# Editing a minibinder against a plant TIR domain

The target, a TIR domain-containing protein from a flowering plant (possibly just one domain of it): MQRVLSTTTTAVAAVAAAAGTNIVRSSVSREMSGIRPRTWDVFINHRGVDTKRTIASLLYDRLTQLNLRPFLDNRSMEPGEQLVQSIASAIGSCKVGVALFSPRYSESYFCLQELALMVEAKKKVIPIFFDVKPSDLRAMACAAGCPPKEMLRFRRALEEASYTVGLTFDSTSGNWSDLVKTATDIIVKNMRVEESKGACTLRRTILHSID

The starting minibinder, 94 residues long: GAEELVDRLLEVAARLKASRGEDEEDEKEFARILKELFEKDPDALARRLNSPDMSDDERDDFFYGFRSAEDRGEISLEKQAKRVLEYFARYYSQ

Predicted complex (target, then binder):
């Protein structure tokens, strides 16, 4: 089945993309300063209608129990915070992203935009294929219905994720406890790797500034 | 007209943001108005969102309402959205 992306979503996309780029740059600057750290460990990208009551919330709760700071839509926002700034800040500061792909994922402009932003910001994205296959993502990437530039961004992001080693899960036959445990272990492992890169970069910056 | 529909849409969006997206009836109303607006004049919303007179807060209200309705599944992909996408792509490529 082929689905087209919403143009209403794309009108929002053009404005959100411009704002998101600027906010990402600001958030990175503040992260480097360390003055007001608003860091997120994990950005959870998901389609709420498919995954909010299941894997997304289970994963959020598990990561929180480990004293990590996952971003999951309205659960991670304070009253009065602006949506675009919160999402862009979370993407800009997160150590890793998790993309929860699901049957209705590509119907959501915000899912696709968030995925594309994470890929463009060169974040490590761990795909979880919840009741979908990687090949389904490639079919989604071929869907028509958005301007060539936005479609290319989304297509590239979906294709990259479809070729990234991740987890697959069949909700009718799979072991939910094993899924959450394995996903958590993979997330923590990748966070350690990304933290190691950040520490190395900071050390190099300090040595350079001493000269 | 279309501009009145945009005004109503933004009003609902502001209520949704104030309630933190916890008003199911407002999410349904947002989606219904958006659908009617798209069918009537798919360019009207894009014109308003790009207007220099629109405040950043009003723009964020729209994003909040849209994401809230989308997350609940009230918004679906529409074939007519392609024209707004093409318009916006042309507009931002200048």
């Amino acid at each position: 089945m082929q689905r087209v992306l919403s143009t209403t979503t794309t009108a929002v996309a053009a404005v959100a993309a411009a704002a998101g780029t600027n906010i990402v740059r600001s958030s990175v600057s503040r992260e480097m300063s360390g003055i007001r750290p608003r860091t997120w460990d994990v950005f959870i990208n998901h389609r709420g209608v498919d995954t909010k009551r299941t894997i997304a919330s289970l994963l959020y709760d598990r990561l929180t129990q480990l004293n990590l700071r996952p971003f999951l839509d309205n659960r991670s926002m304070e009253p009065g915070e602006q949506l675009v700034q919160s999402i862009a800040s979370a993407i800009g500061s997160c150590k890793v992203g998790v993309a929860l792909f699901s049957p209705r994922y590509s119907e959501s402009y915000f899912c696709l935009q968030e995925l594309a932003l994470m890929v463009e910001a060169k974040k490590k994205v761990i795909p979880i294929f919840f009741d979908v296959k990687p090949s389904d993502l490639r079919a989604m990437a071929c869907a028509a219905g958005c301007p060539p530039k936005e479609m290319l961004r989304f297509r590239r992001a979906l294709e990259e994720a479809s070729y990234t080693v991740g987890l697959t899960f069949d909700s009718t036959s799979g072991n939910w406890s094993d899924l959450v445990k394995t996903a958590t272990d993979i997330i923590v492992k990748n966070m350690r790797v990304e933290e190691s890169k950040g520490a190395c970069t900071l050390r190099r910056t300090i040595l350079h500034s001493i000269d | 007209g279309a501009e009145e529909l945009v005004d109503r849409l933004l009003e609902v969006a502001a209520r949704l943001k104030a309630s933190r997206g916890e008003d199911e009836e407002d999410e349904k109303e947002f989606a219904r108005i958006l659908k009617e607006l798209f069918e009537k004049d798919p360019d009207a919303l894009a014109r308003r969102l790009n207007s220099p007179d629109m405040s950043d807060d009003e723009r964020d209200d729209f994003f909040y309402g849209f994401r809230s309705a989308e997350d609940r599944g009230e918004i679906s992909l529409e074939k007519q959205a392609k024209r707004v996408l093409e318009y916006f792509a042309r507009y931002y490529s200048q």

The starting binder meets the target mainly through its fourth helix. Binder Phe63, Phe66 and Arg67 cover a hydrophobic patch formed by target Leu83, Val84, Ile87 and Phe110, and Arg67 also pairs with target Glu114. Nearby, binder Glu70 hydrogen-bonds to target Ser108 and the backbone just beyond it.

Every structure and outcome here comes from a computational model, so the effects are plausible predictions that no experiment has checked. Each design is made from, and compared with, the best so far, called the reference. All edits are to the binder.

## Asparagine in place of Ser76

With Asn76, the design scores level with the reference. Neither serine nor asparagine holds a steady target contact from this loop position, although the pose shifts and binder Leu77 leaves target Glu107. The edit is dropped.

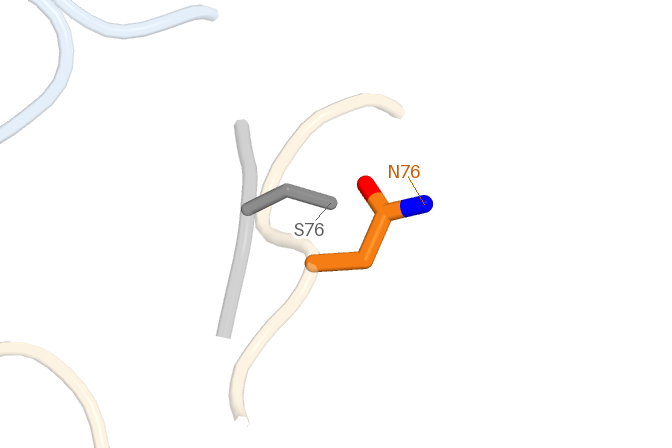
Asparagine (orange) in place of Ser76 (gray), with no target residue (blue in other close-ups) near enough to draw. Each close-up shows one of several predicted models, with close polar atoms joined by dashes; the discussion ignores those that don't recur across predictions.

## Serine in place of Ala89, phenylalanine in place of Tyr92

Ser89 and Phe92 together raise computed binding, and both are kept. Neither fifth-helix position had a steady partner before. In a shifted pose, Ser89 hydrogen-bonds to target Glu150, while Phe92 lies against target Val24, Val84, Tyr109, Phe110 and Gln113. Adding a hydroxyl beside a carboxylate and removing one from a largely nonpolar site could each help, but their effects cannot be separated.

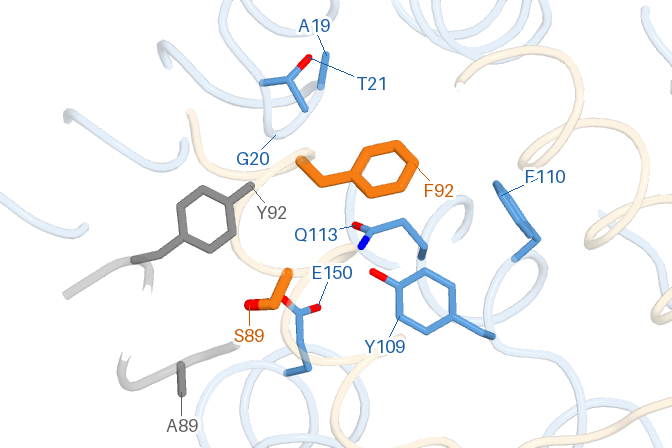
Ser89 and Phe92 with the old binder overlaid, near target Tyr109, Phe110, Gln113 and Glu150.

## Glycine in place of Arg20

Gly20 leaves the modelled interaction essentially unchanged. This loop gives up hydrogen bonds to the backbone of target Arg75 and Met77, but its own backbone now bonds to target Asn74. As the pose moves, binder Glu22 also pairs with target Lys52. Gains and losses may cancel, and Arg20 stays.

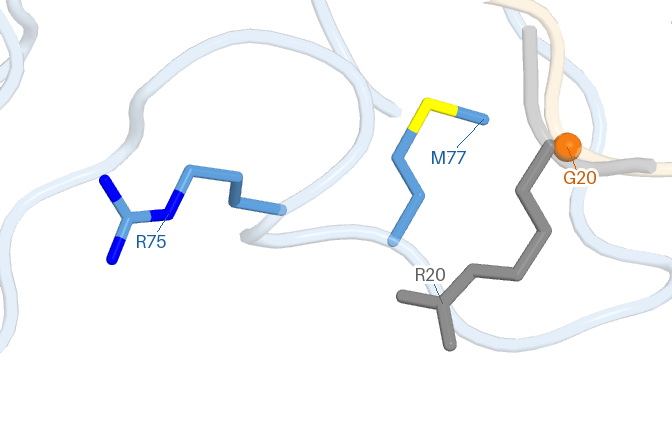
Glycine in place of Arg20, beside target Arg75 and Met77.

## Alanine in place of Glu70, valine in place of Ile75, tyrosine in place of Phe92

Carrying Ala70, Val75 and Tyr92, the design scores far below the reference and is discarded. No reliable pose emerges, so only the old contacts offer clues. Alanine cannot reproduce the side-chain hydrogen bonds of Glu70, valine alters a loop whose backbone bonds to target Arg47, and tyrosine returns a hydroxyl to the hydrophobic patch. Any of these might contribute.

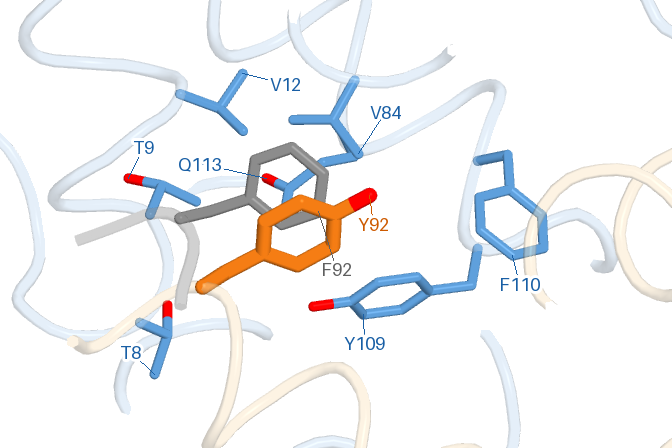
Tyrosine in place of Phe92, with target Val84, Tyr109, Phe110 and Gln113.

## Alanine in place of Glu25, phenylalanine in place of Tyr64, asparagine in place of Ser76

Computed binding holds steady with Ala25, Phe64 and Asn76, and none is retained. Position 25 has no lasting target contact, and either ring at 64 rests on target Asn74 and Met77. Asn76 gains a hydrogen bond to target Arg47, which may only repay the cost of displacing water.

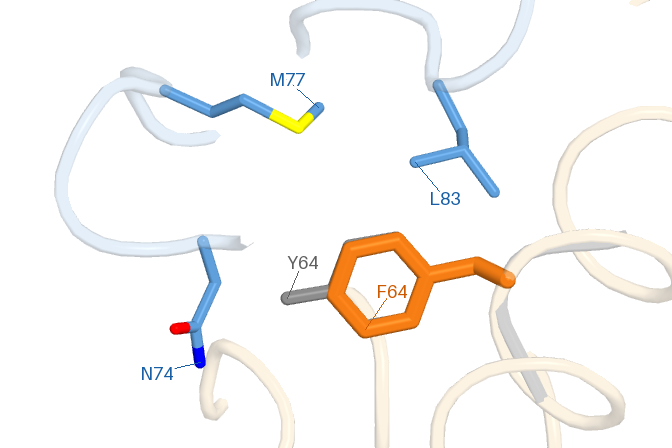
Phenylalanine in place of Tyr64, with the old binder overlaid, near target Asn74, Met77 and Leu83.

## Alanine in place of Glu70

Ala70 alone makes the modelled interaction much weaker, and the binder can no longer be placed with confidence. In the reference, Glu70 hydrogen-bonds to target Ser108 and the backbone of target Tyr109 and Phe110. A carboxylate suits the exposed amide groups near the start of a helix, whereas a methyl group offers them nothing. Glu70 stays, and its loss could by itself explain the earlier drop involving Ala70.

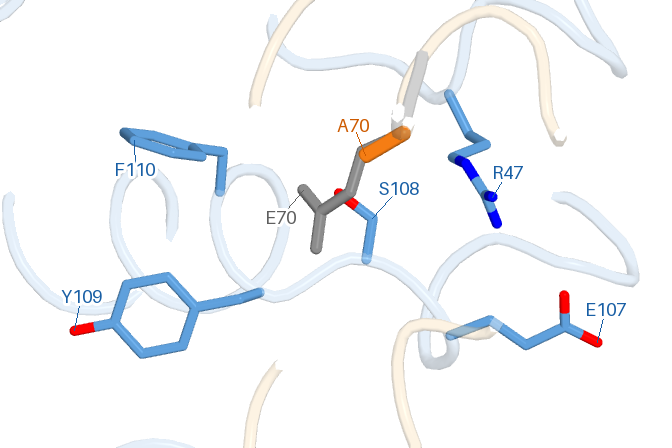
Alanine in place of Glu70, laid onto the earlier pose beside target Arg47, Ser108, Tyr109 and Phe110.

## Tyrosine in place of Asp60, leucine in place of Arg67, arginine in place of Ser89

With Tyr60, Leu67 and Arg89, computed binding goes down sharply, no dependable pose remains, and the reference stands. Previously, Asp60 bonded to the backbone of target Leu83, Arg67 formed a salt bridge with target Glu114, and Ser89 bonded to target Glu150. Disrupting these polar contacts is a likely cause, though no single edit can be blamed.

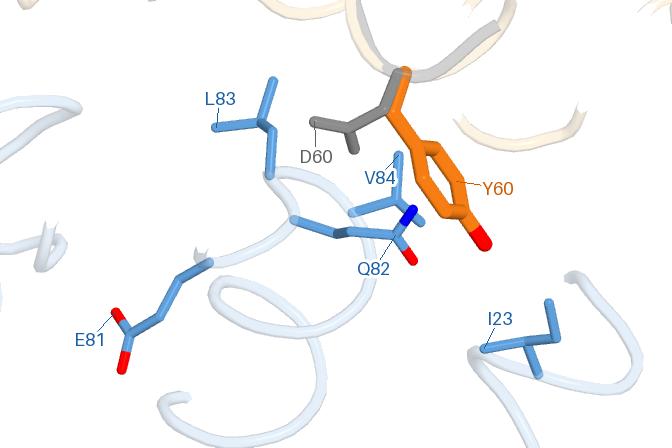
Tyrosine in place of Asp60, laid onto the earlier pose near target Gln82, Leu83 and Val84.

## Aspartate in place of Glu70, leucine in place of Ile75, aspartate in place of Ser93

The combination of Asp70, Leu75 and Asp93 scores below the reference and is set aside. Asp70 still bonds to target Ser108 but misses the backbone of target Tyr109 and Phe110, plausibly because it is one methylene shorter. Leu75 loses the backbone bond to target Arg47, and Asp93 only grazes target Lys149. Reach may matter at position 70, but the accompanying edits cloud that inference.

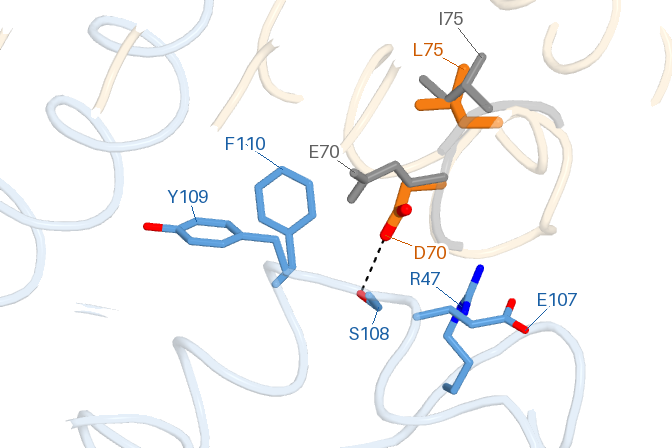
Asp70 and Leu75 with the old binder overlaid, near target Arg47, Ser108, Tyr109 and Phe110.

## Phenylalanine in place of Leu77, glutamate in place of Lys82, arginine in place of Ser93

Phe77, Glu82 and Arg93 make the modelled interaction much stronger, and all enter the reference. Leu77 already reached from its loop to target Glu107, Ser108, Tyr109 and Ala143. The larger ring adds target Leu112, Gly145, Cys146 and Phe154, apparently filling a mostly nonpolar pocket.

Glu82 settles against target Pro147 and Pro148, whereas lysine merely brushed target Gly145. Arg93 forms a salt bridge with target Glu150 from a previously idle position, despite the like charge of target Arg153 nearby. Any of the three may contribute to the gain.

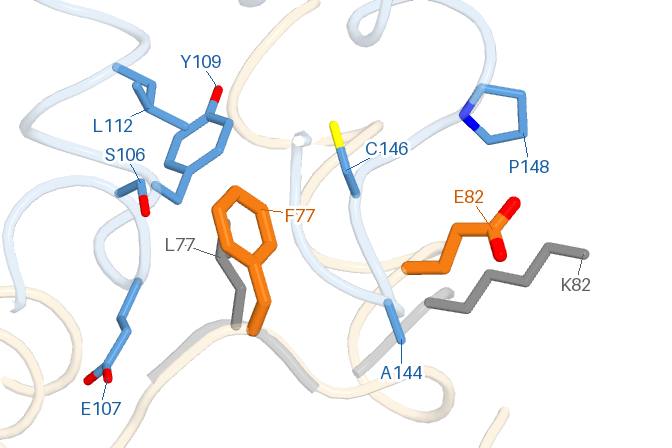
Phenylalanine in place of Leu77 and glutamate in place of Lys82, with target Tyr109, Leu112, Cys146 and Pro148.

## Phenylalanine in place of Leu85

On its own, Phe85 sends computed binding far down, so Leu85 stays. The ring keeps leucine's contacts with target Tyr109 and Pro147 and adds target Cys146, Glu150 and Phe154. However, binder Ser76, Phe77 and Glu82 each lose some packing. The ring may crowd its neighbors in this setting, although the contacts do not explain so large a drop.

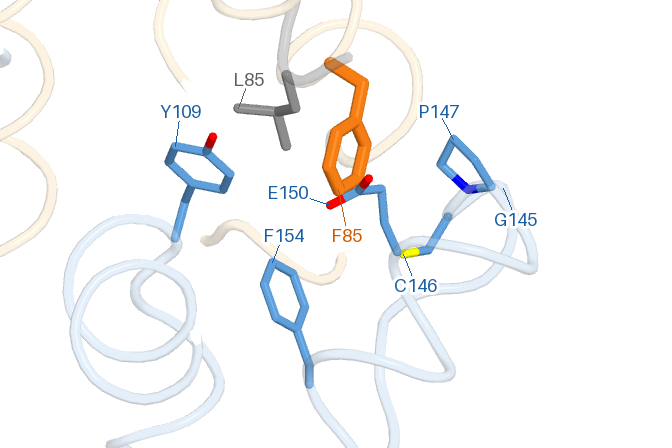
Phenylalanine in place of Leu85, among target Tyr109, Cys146, Pro147, Glu150 and Phe154.

## Asparagine in place of Tyr64, glutamate in place of Gly73, leucine in place of Glu78, threonine in place of Phe92

The design with Asn64, Glu73, Leu78 and Thr92 scores far below the reference, yields no trustworthy pose, and is dropped. Threonine probably cannot cover the surface that Phe92 occupied on target Val84, Ile87, Phe110, Gln113 and Leu117. Gly73, whose backbone bonded to target Arg104, may permit a turn that glutamate resists. Tyr64 touched target Asn74, and Glu78 was peripheral. The individual effects remain unresolved.

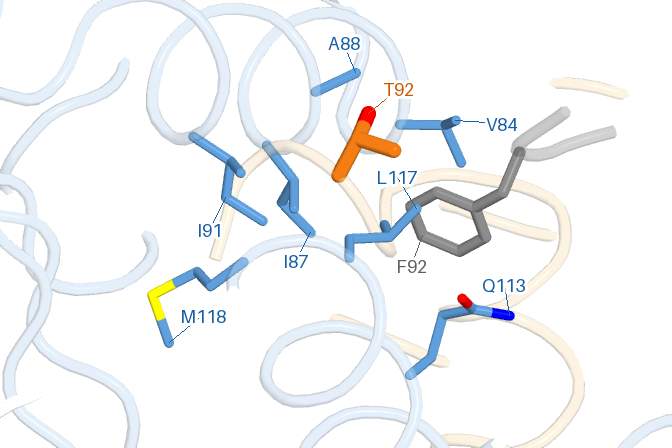
Threonine in place of Phe92, laid onto the earlier pose near target Val84, Ile87, Gln113 and Leu117.

## Proline in place of Lys79

Computed binding goes up with Pro79, which is carried forward. Like lysine, it only skims target Ala144 and Gly145, so local contacts do not explain the gain. Elsewhere, binder Phe66 regains target Phe110. Proline often suits the beginning of a helix, and here it may steady the fifth helix as it leaves the loop bearing Phe77.

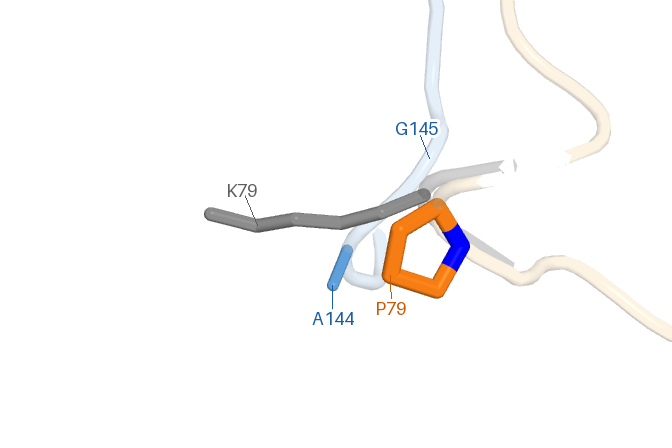
Proline in place of Lys79, beside target Ala144 and Gly145.

## Leucine in place of Tyr91

Leu91 makes no appreciable difference to computed binding, and the reference is unchanged. Both side chains rest on target Val84, suggesting that this contact does not require an aromatic ring.

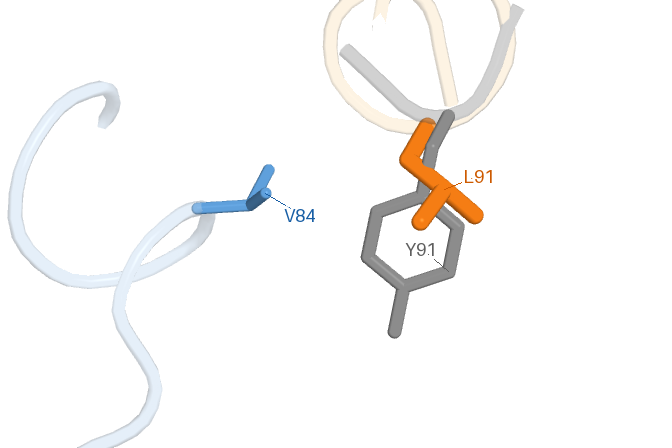
Leucine in place of Tyr91, beside target Val84.

## Phenylalanine in place of Tyr64, glutamate in place of Arg72, phenylalanine in place of Leu85, leucine in place of Tyr91

With Phe64, Glu72, Phe85 and Leu91, the modelled interaction gets stronger, and all four are kept. Arg72 sat near the like charge of target Arg53, whereas Glu72 forms a salt bridge with target Lys52. This reversal is an attractive explanation, though it is not tested alone. Phe64 keeps target Met77 and trades target Asn74 for the nonpolar Leu83, while Leu91 stays on target Val84.

Phe85, very costly by itself earlier, now touches only target Tyr109 and Pro147, as leucine did. Its effect seems to depend on the surrounding sequence.

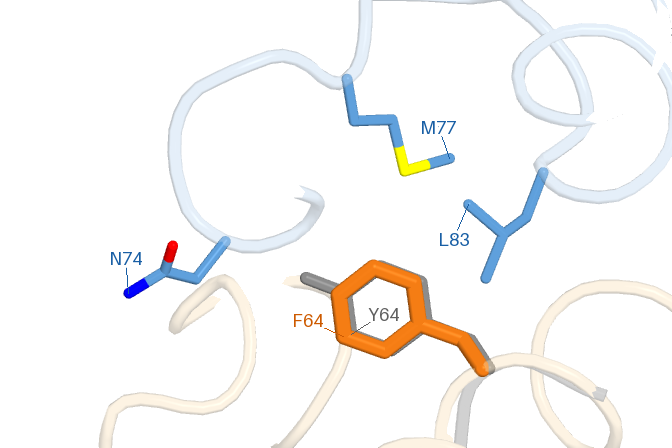
Phenylalanine in place of Tyr64, with target Asn74, Met77 and Leu83.

## Leucine in place of Phe64, leucine in place of Phe77, glutamate in place of Leu91

Leu64, Leu77 and Glu91 bring computed binding down steeply and are rejected. Leu64 loses target Met77, and Leu77 no longer reaches target Ser108, Leu112, Ala143 or Phe154. Glu91 sets a charge against nonpolar target Val84. The result fits the earlier gain that included Phe77, although neither design isolates that position.

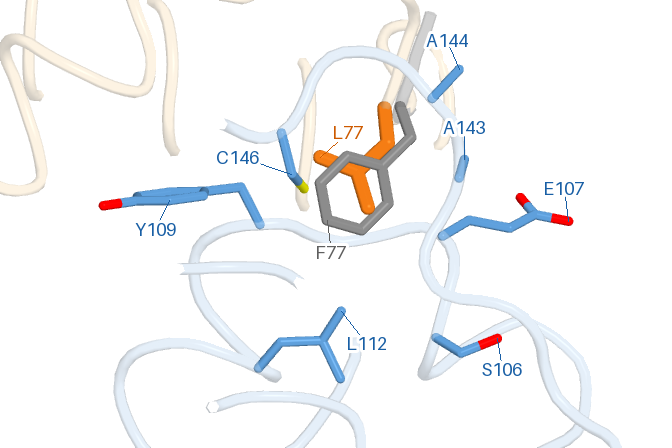
Leucine in place of Phe77, near target Glu107, Tyr109, Leu112, Ala143 and Cys146.

## The final design and what the target favors

The best design is the one that adds Phe64, Glu72, Phe85 and Leu91 to the previously retained Phe77, Pro79, Glu82, Ser89, Phe92 and Arg93. It scores far above the start, with a confidently predicted interface.

Its sequence: GAEELVDRLLEVAARLKASRGEDEEDEKEFARILKELFEKDPDALARRLNSPDMSDDERDDFFFGFRSAEDEGEISFEPQAERVFEYFSRLFRQ

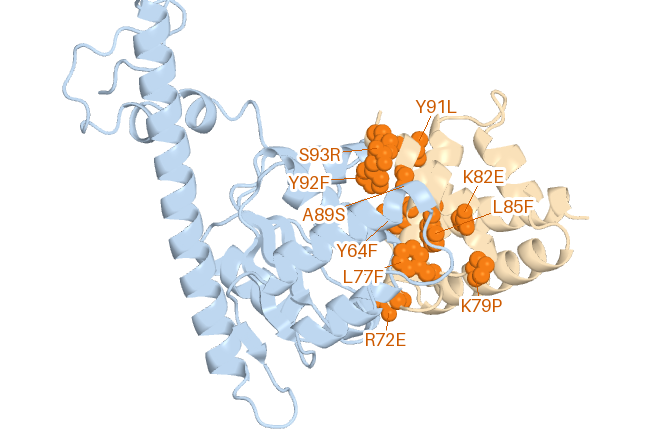
The final complex, with the target pale blue, the binder pale orange and side chains changed from the start as orange spheres.

The predictions most clearly favor glutamate at binder position 70, where it reaches target Ser108 and the adjacent backbone. They also support keeping binder Asp60 against the backbone of target Leu83. The favored designs match charges, pairing binder Arg67, Glu72 and Arg93 with target Glu114, Lys52 and Glu150, respectively.

Nonpolar packing appears to carry much of the rest, though the evidence comes largely from combined edits. Phenylalanine is favored at binder position 77, in the pocket lined by target Tyr109, Leu112 and Phe154. Binder Phe63, Phe64 and Phe92 cover the patch around target Leu83, Val84 and Ile87. In the binder's fifth helix, the predictions favor proline at 79 and a small hydrogen-bonding serine at 89, and accept either leucine or tyrosine at 91.

The predictions disfavor designs that shorten binder Glu70, shrink the rings at 77 or 92, or put charge against target Val84. Extra bulk at binder position 85 calls for caution, since it is tolerated only alongside other edits, and more contacts do not guarantee stronger predicted binding.